Substitutions in a minibinder directed at bacterial YedF

The target is YedF, a bacterial sulfurtransferase-like protein of selenium metabolism. The site on YedF combines a helical face rich in acidic residues with neighbouring strands and loops.

Target sequence, which may be a single domain of the protein: MKQNVFLVVSTDAMGKEEEIGKIVIKNFFETIKATKGIPHTIFFLNAGVKLTTVNKEMISILKEIESMGAEIYSCGTCLEYYNLESKLMVGHRGASTQVVEAFDEFKKVIWV

Starting minibinder of 87 residues: LHLTRHQLSKRQRRVYFKVARKAHVIVDQQHRQARRQGEQPLGEQAKREQIRRAVQAVLQQLSPEERRLINRGITELIERRLLFDFQ

Structure prediction before any mutation:
């Protein structure tokens, strides 16, 4: 069920175009949920931390993915930068140590 | 600073990652609870003690086989990693 994959999400919109990019990233996580292609860990950083804090629709999707067994983290430094530390609604605060250590812990580290 | 995760055996690294991950969650939960209650941030010594307690709690959950793979050096490595993570 869980794949040996550490997924880094560095954006709240996939690609150059913000409007379509926000649709694409939502569809991506909907597809993860629907196909049960659950990464072991999903680590949000940079603007991606908005998806675990202020984007209510994405928070709902991510809570379902977490209930299916994914471990979800959001970069602590990034949360502080955006003043979102108290607003984390899914997963736990994470640190860049987890990302670097993933390089030799997981079969795949994928960055989006 | 003397022991690094690259000096660990493959089996020791697996237990290192497991313990570090579980202890991280415990410390994060305590940090978030304290913030919601309006408590002041912990001083450095209190933070070290918080981390030690979280690591010890996870060590008690390990199987006997896993526990035999953990020594004081590995425990200190996990504690230093967590202190760095929560500074």
């Amino acid at each position: 069920m869980k794949q040996n994959v550490f997924l880094v999400v560095s954006t709240d919109a996939m690609g150059k175009e913000e409007e379509i990019g926000k649709i694409v990233i939502k569809n991506f996580f909907e597809t993860i949920k629907a196909t049960k292609g659950i990464p072991h860990t999903i680590f949000f950083l940079n603007a991606g931390v908005k998806l675990t804090t202020v984007n209510k629709e994405m928070i709902s999707i991510l809570k379902e993915i977490e209930s299916m067994g994914a471990e979800i983290y959001s970069c602590g430094t990034c949360l502080e930068y955006y003043n979102l530390e108290s607003k984390l609604m899914v997963g736990h605060r994470g640190a860049s140590t987890q990302v670097v250590e993933a390089f030799d812990e997981f079969k795949k580290v994928i960055w989006v | 600073l003397h022991l690094t995760r690259h000096q660990l055996s493959k089996r020791q690294r697996r237990v290192y990652f497991k313990v570090a991950r579980k202890a991280h969650v415990i410390v994060d939960q305590q940090h978030r609870q304290a913030r919601r209650q309006g408590e002041q941030p912990l001083g450095e010594q209190a933070k070290r003690e918080q981390i030690r307690r979280a690591v010890q709690a996870v060590l008690q959950q390990l199987s006997p086989e896993e526990r035999r793979l953990i020594n004081r050096g590995i425990t200190e490595l996990i504690e230093r990693r967590l202190l760095f993570d929560f500074q």

The target's helical face presents T97, Q98, E101, D104 and E105, and a nearby strand carries H92, R93 and G94. The binder meets this surface with helices 1 and 4 and a loop near its N-terminus. However plausible they seem, the structures and binding effects described here are computed predictions, not measurements. Each design is made from and compared with the current lead, initially the starting minibinder, and all substitutions are in the binder.

Design 1. R5Y, R32K, R35Q and F84H together leave the modelled interaction about as strong as before. Y5 rests against target E101 and D104 but cannot form the arginine's salt bridge to D104, which binder R13 now supplies, perhaps in compensation. K32 keeps a hydrogen bond to the target backbone at G91 and loses that at L88, while binder positions 35 and 84 stay peripheral. The substitutions are not retained.

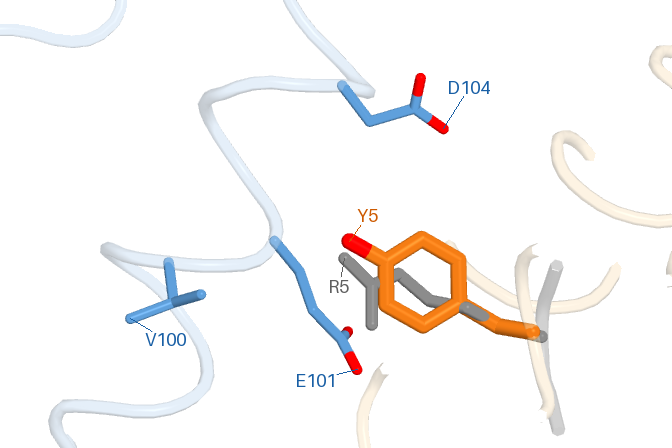
R5Y is shown with the old side chain in gray, the new one in orange, and target V100, E101 and D104 in blue. Only one of the repeated predictions is pictured each time, with dashes for its possible hydrogen bonds; a bond that most other predictions lack is treated as absent in the text.

Design 2. R81H underperforms in silico by a wide margin. R81, in helix 4, forms a salt bridge with target E101, whereas the variant cannot be placed reliably on the target. Histidine is shorter and mostly uncharged at neutral pH, so it probably fails to maintain that pairing.

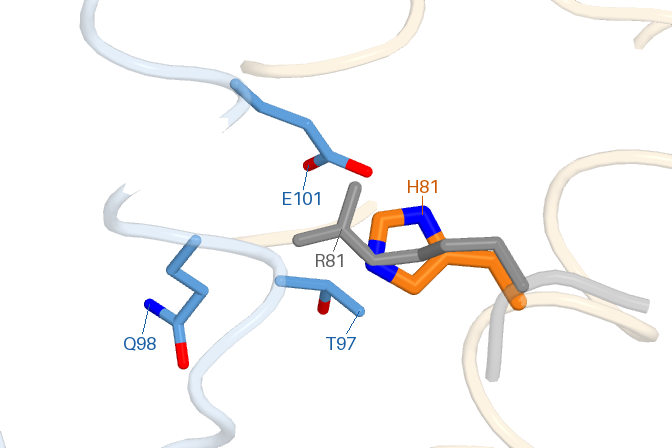
R81H is shown with target T97, Q98 and E101.

Design 3. With R5A, F17K, D28E and R32M, the modelled interaction gets much weaker. In the current lead, R5 and F17 contact the target's acidic helix, while D28 and R32 hydrogen-bond to its backbone, the former at R93 and the latter at L88 and G91. No dependable binding mode emerges, and the loss cannot be assigned to any single substitution.

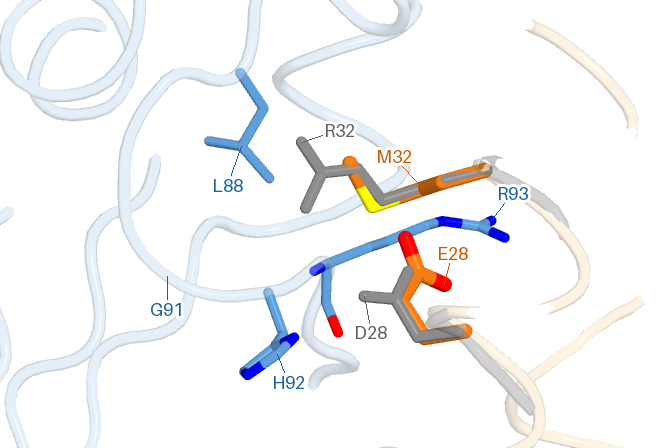
D28E and R32M appear near target L88, G91, H92 and R93, with the variant laid onto the earlier design's pose.

Design 4. H24R weakens the modelled interaction. H24, in helix 1, hydrogen-bonds to the backbone of target R93. The variant's placement is uncertain, but a long, positive side chain may be a poor fit for a close backbone contact beside a target arginine.

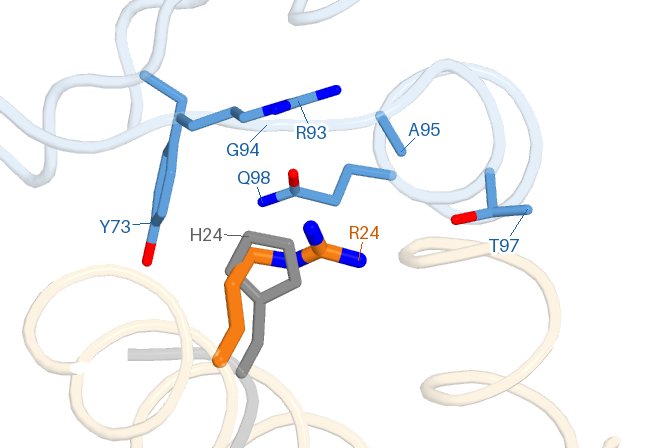
H24R is shown among target Y73, R93, G94, A95, T97 and Q98.

Design 5. F84Y performs on a par with the current lead in silico. F84, in helix 4, only grazes target T97, and the tyrosine packs against it more fully. The closer contact brings no evident advantage, and the starting minibinder remains the current lead.

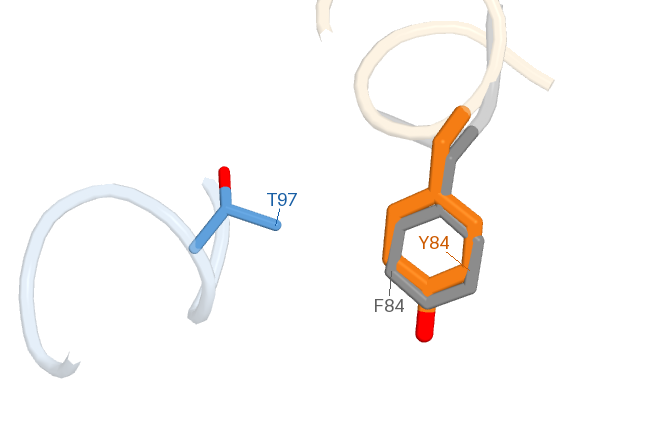
F84Y is shown beside target T97.

Design 6. The modelled interaction gets far weaker with D28H. In helix 1, D28 lies against target R93 and hydrogen-bonds to its backbone. The variant has no well-defined position on the target, possibly because an imidazole ring cannot stand in for a compact, negatively charged hydrogen-bond acceptor.

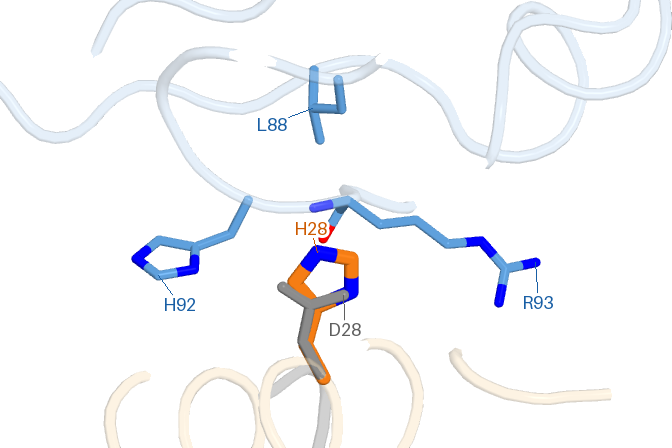
D28H, superimposed on the earlier design's pose, is shown with target L88, H92 and R93.

Design 7. The combination of R32K, R35K, D85G and F86G strongly underperforms in silico. Binder D85 packs against target A95 and T97 and hydrogen-bonds to T97, whereas binder R35 and F86 make little or no steady contact. Glycine removes the aspartate side chain and may also loosen helix 4. R32K is tolerated in design 1, which casts suspicion on the other changes, but no reliable complex is available to confirm this.

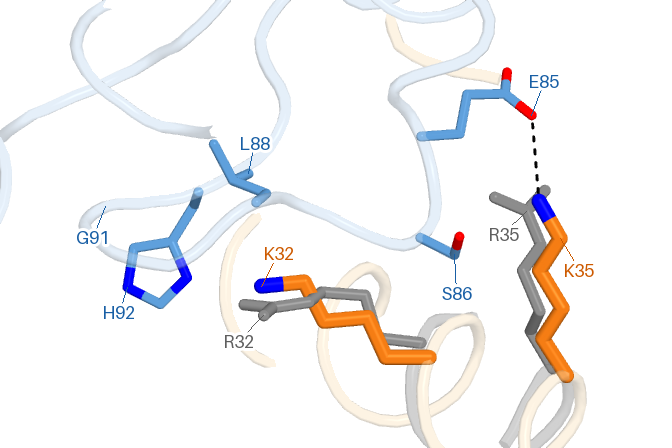
R32K and R35K are shown with target E85, S86, L88, G91 and H92.

Design 8. With R21H, H24N, R81K and F86W, the modelled interaction gets much stronger. Position 21 exchanges salt bridges to target E71 and E105 for packing and a hydrogen bond with target Q98. N24 preserves the backbone hydrogen bond to target R93. K81 keeps the salt bridge to target E101, packs against that residue and adds a hydrogen bond to target T97. W86 lies against target R93, where phenylalanine has no steady contact, and a broad indole ring is generally a good partner for arginine.

Elsewhere, binder R5 gains a salt bridge to target E105, and binder R13 pairs with target D104 and E105. The individual contributions cannot be separated. All four substitutions are carried forward in the new current lead.

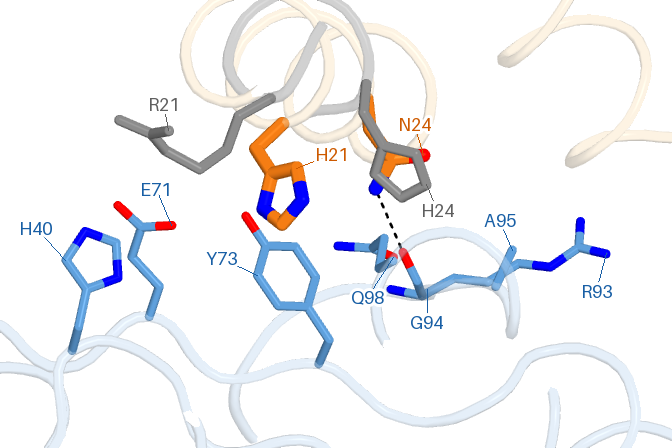
R21H and H24N are shown with target residues including E71, Y73, R93 and Q98.

Design 9. Y16K underperforms the current lead in silico. Y16, in helix 1, packs against target E101 and hydrogen-bonds to it, while lysine offers a salt bridge instead. Binder R32 gains a backbone hydrogen bond to target L88, but binder R5 loses its packing on target E101 and its bridge to E105, and binder V25 parts from target Y73. Charge complementarity here does not appear to make up for the tyrosine.

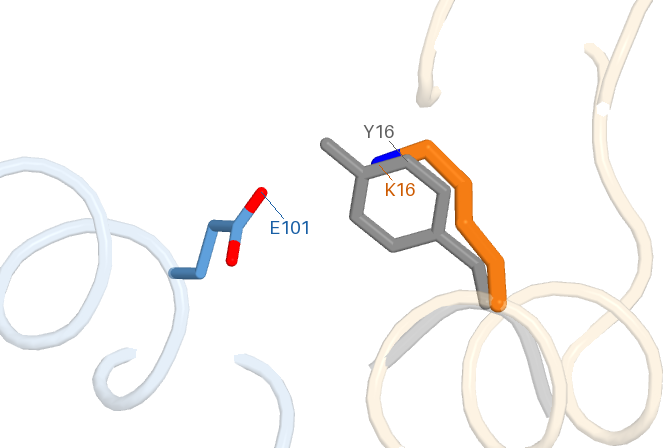
Y16K is shown beside target E101.

Design 10. H21N outperforms the current lead in silico. Asparagine keeps the hydrogen bond to target Q98 without the histidine's packing. Binder R35 gains a salt bridge to target E85, while packing is lost between binder V25 and target Y73 and between binder K81 and target E101. A small amide may fit more easily here, although the contacts do not clearly explain the gain. This design becomes the current lead.

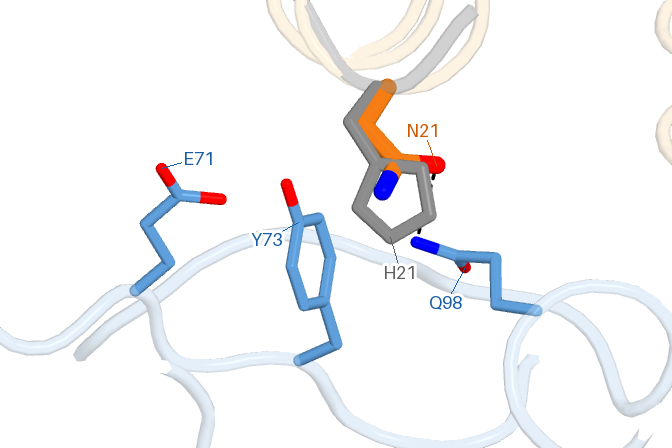
H21N is shown with target E71, Y73 and Q98.

Design 11. R13M, R14H, Y16H and D85R together make the modelled interaction far weaker. M13 touches target D104 but forfeits the salt bridges to D104 and E105, H16 loses hold of target E101, and position 14 stays marginal. Binder R85 bridges to target E101 at the expense of the aspartate's hydrogen bond to T97. Binder R5 also loses contacts with target E101 and E105. Reduced engagement of the acidic helix is a likely cause, though no substitution is isolated.

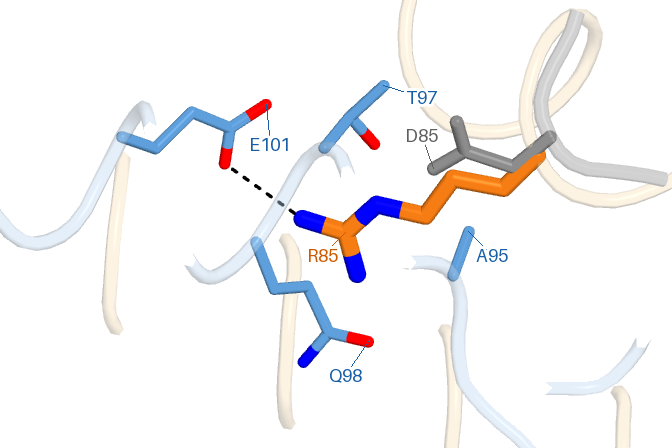
D85R is shown with target A95, T97, Q98 and E101.

Design 12. The set R5M, Y16F, F17H and R35P falls far below the current lead in silico. It removes the charges that pair with target D104, E105 and E85, the hydroxyl available to target E101, and the phenyl ring lying against target E101, E105 and F106. Proline may also disrupt helix 1. The predicted complex is too uncertain to distinguish among these effects.

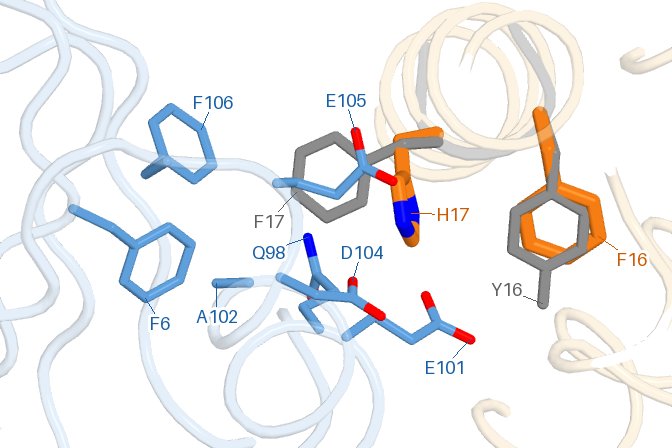
F17H and Y16F, laid onto the earlier design's pose, appear with target residues including E101, A102, E105 and F106.

Design 13. After R14T, Y16L, V25R and R32L, the modelled interaction gets much weaker. R25 keeps the valine's contact with target H92 and adds a salt bridge to target E71 and a hydrogen bond to Y73. However, L16 no longer engages target E101, binder N21 loses its bond to target Q98, and binder F17 leaves target F106. Positions 14 and 32 contribute little contact before or after. The losses along the target helix probably outweigh the new interactions.

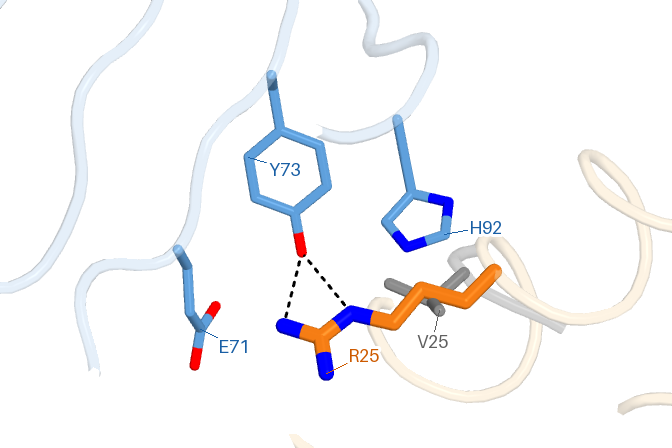
V25R is shown with target E71, Y73 and H92.

Design 14. D28Y underperforms heavily in silico. In the current lead, D28 hydrogen-bonds to target H92 and to the backbone of R93. Tyrosine packs against target L88, H92 and R93 without these bonds, and binder Q29 loses contact with H92. Added bulk seems a poor substitute for the aspartate's polar interactions.

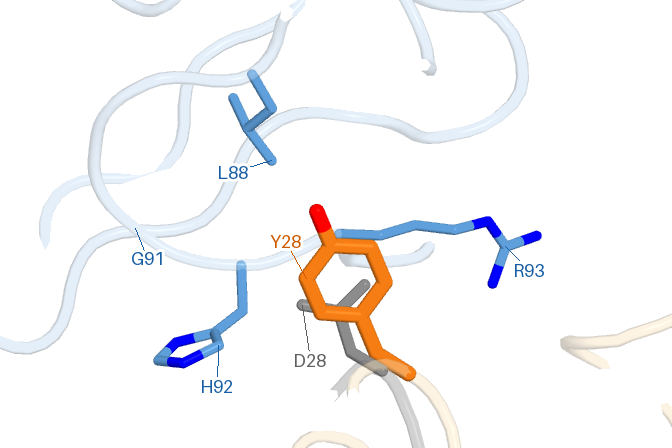
D28Y is shown with target L88, G91, H92 and R93.

Design 15. D28K sharply weakens the modelled interaction. No credible bound arrangement is predicted. The lysine side chain cannot accept hydrogen bonds as aspartate does, and it would bring positive charge close to target R93. Together with the histidine and tyrosine results, this suggests a need for a short, acidic acceptor.

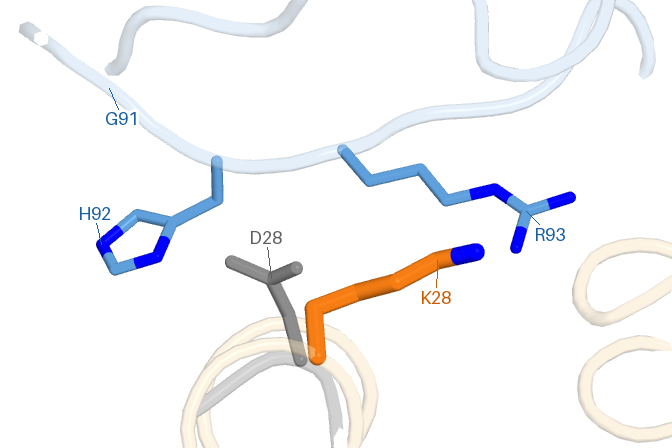
D28K, placed on the earlier design's pose, is shown with target G91, H92 and R93.

Design 16. On its own, R5Y underperforms in silico. Tyrosine still packs against target E101 but gives up the hydrogen bond to its backbone and the salt bridges to D104 and E105. The bridge from binder R35 to target E85 also disappears. The same substitution may be tolerated in design 1 because R5 has less to lose there and binder R13 takes over the pairing with target D104.

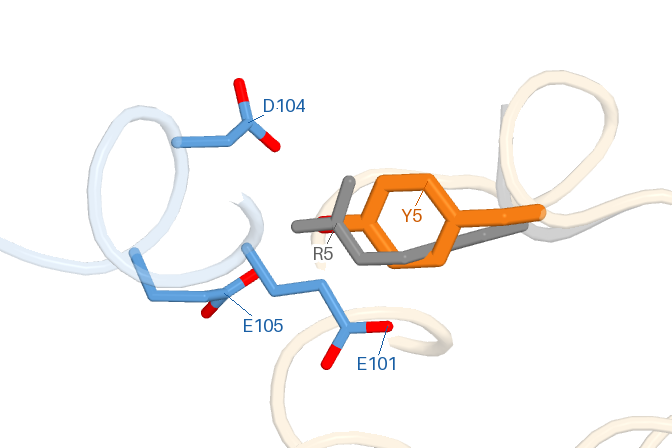
R5Y is shown with target E101, D104 and E105.

Design 17. R5A, N21P, F84I and D85E yield a far weaker modelled interaction. Alanine removes the salt bridges to target D104 and E105, and proline removes the amide that bonds to target Q98 while probably straining helix 1. The changes in helix 4 alter residues that lie against target T97. The variant finds no trustworthy placement, so the share of each substitution is unresolved.

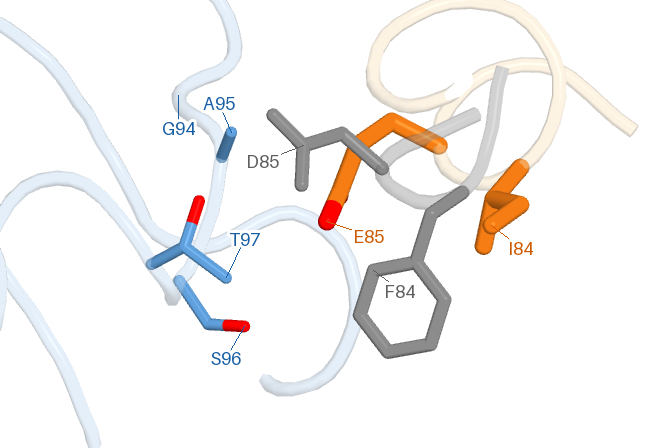
D85E and F84I are shown with target G94, A95, S96 and T97.

Design 10 is the best overall. It differs from the starting minibinder by R21N, H24N, R81K and F86W, greatly outperforms it in silico, and has a confidently predicted interface.

Final sequence: LHLTRHQLSKRQRRVYFKVANKANVIVDQQHRQARRQGEQPLGEQAKREQIRRAVQAVLQQLSPEERRLINRGITELIERKLLFDWQ

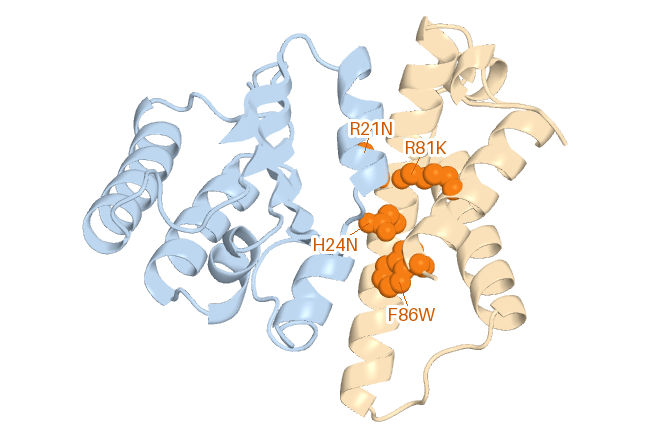
The final complex shows the target in pale blue and the binder in pale orange, with side chains that differ from the start as orange spheres.

Against the target's acidic E101, D104 and E105, the predictions favor long, positive binder side chains (R5, R13 and K81) alongside aromatic ones (Y16 and F17). Single substitutions support this at positions 5, 16 and 81, while the evidence for 13 and 17 comes from contacts and combined changes. Binder F84 and D85 cover target T97, where tyrosine at 84 does about as well in the starting design, and binder R35 pairs with target E85.

Around target H92, R93 and Q98, the predictions favor short hydrogen-bonding side chains: aspartate at binder position 28, asparagine at 21, and a compact polar residue such as asparagine at 24. Binder V25, Q29 and W86 provide the surrounding packing. The predictions argue against bulky or positive residues at 28, arginine at 24, loss of positive charge at 5 or 81, and trading the tyrosine at 16 for another salt bridge.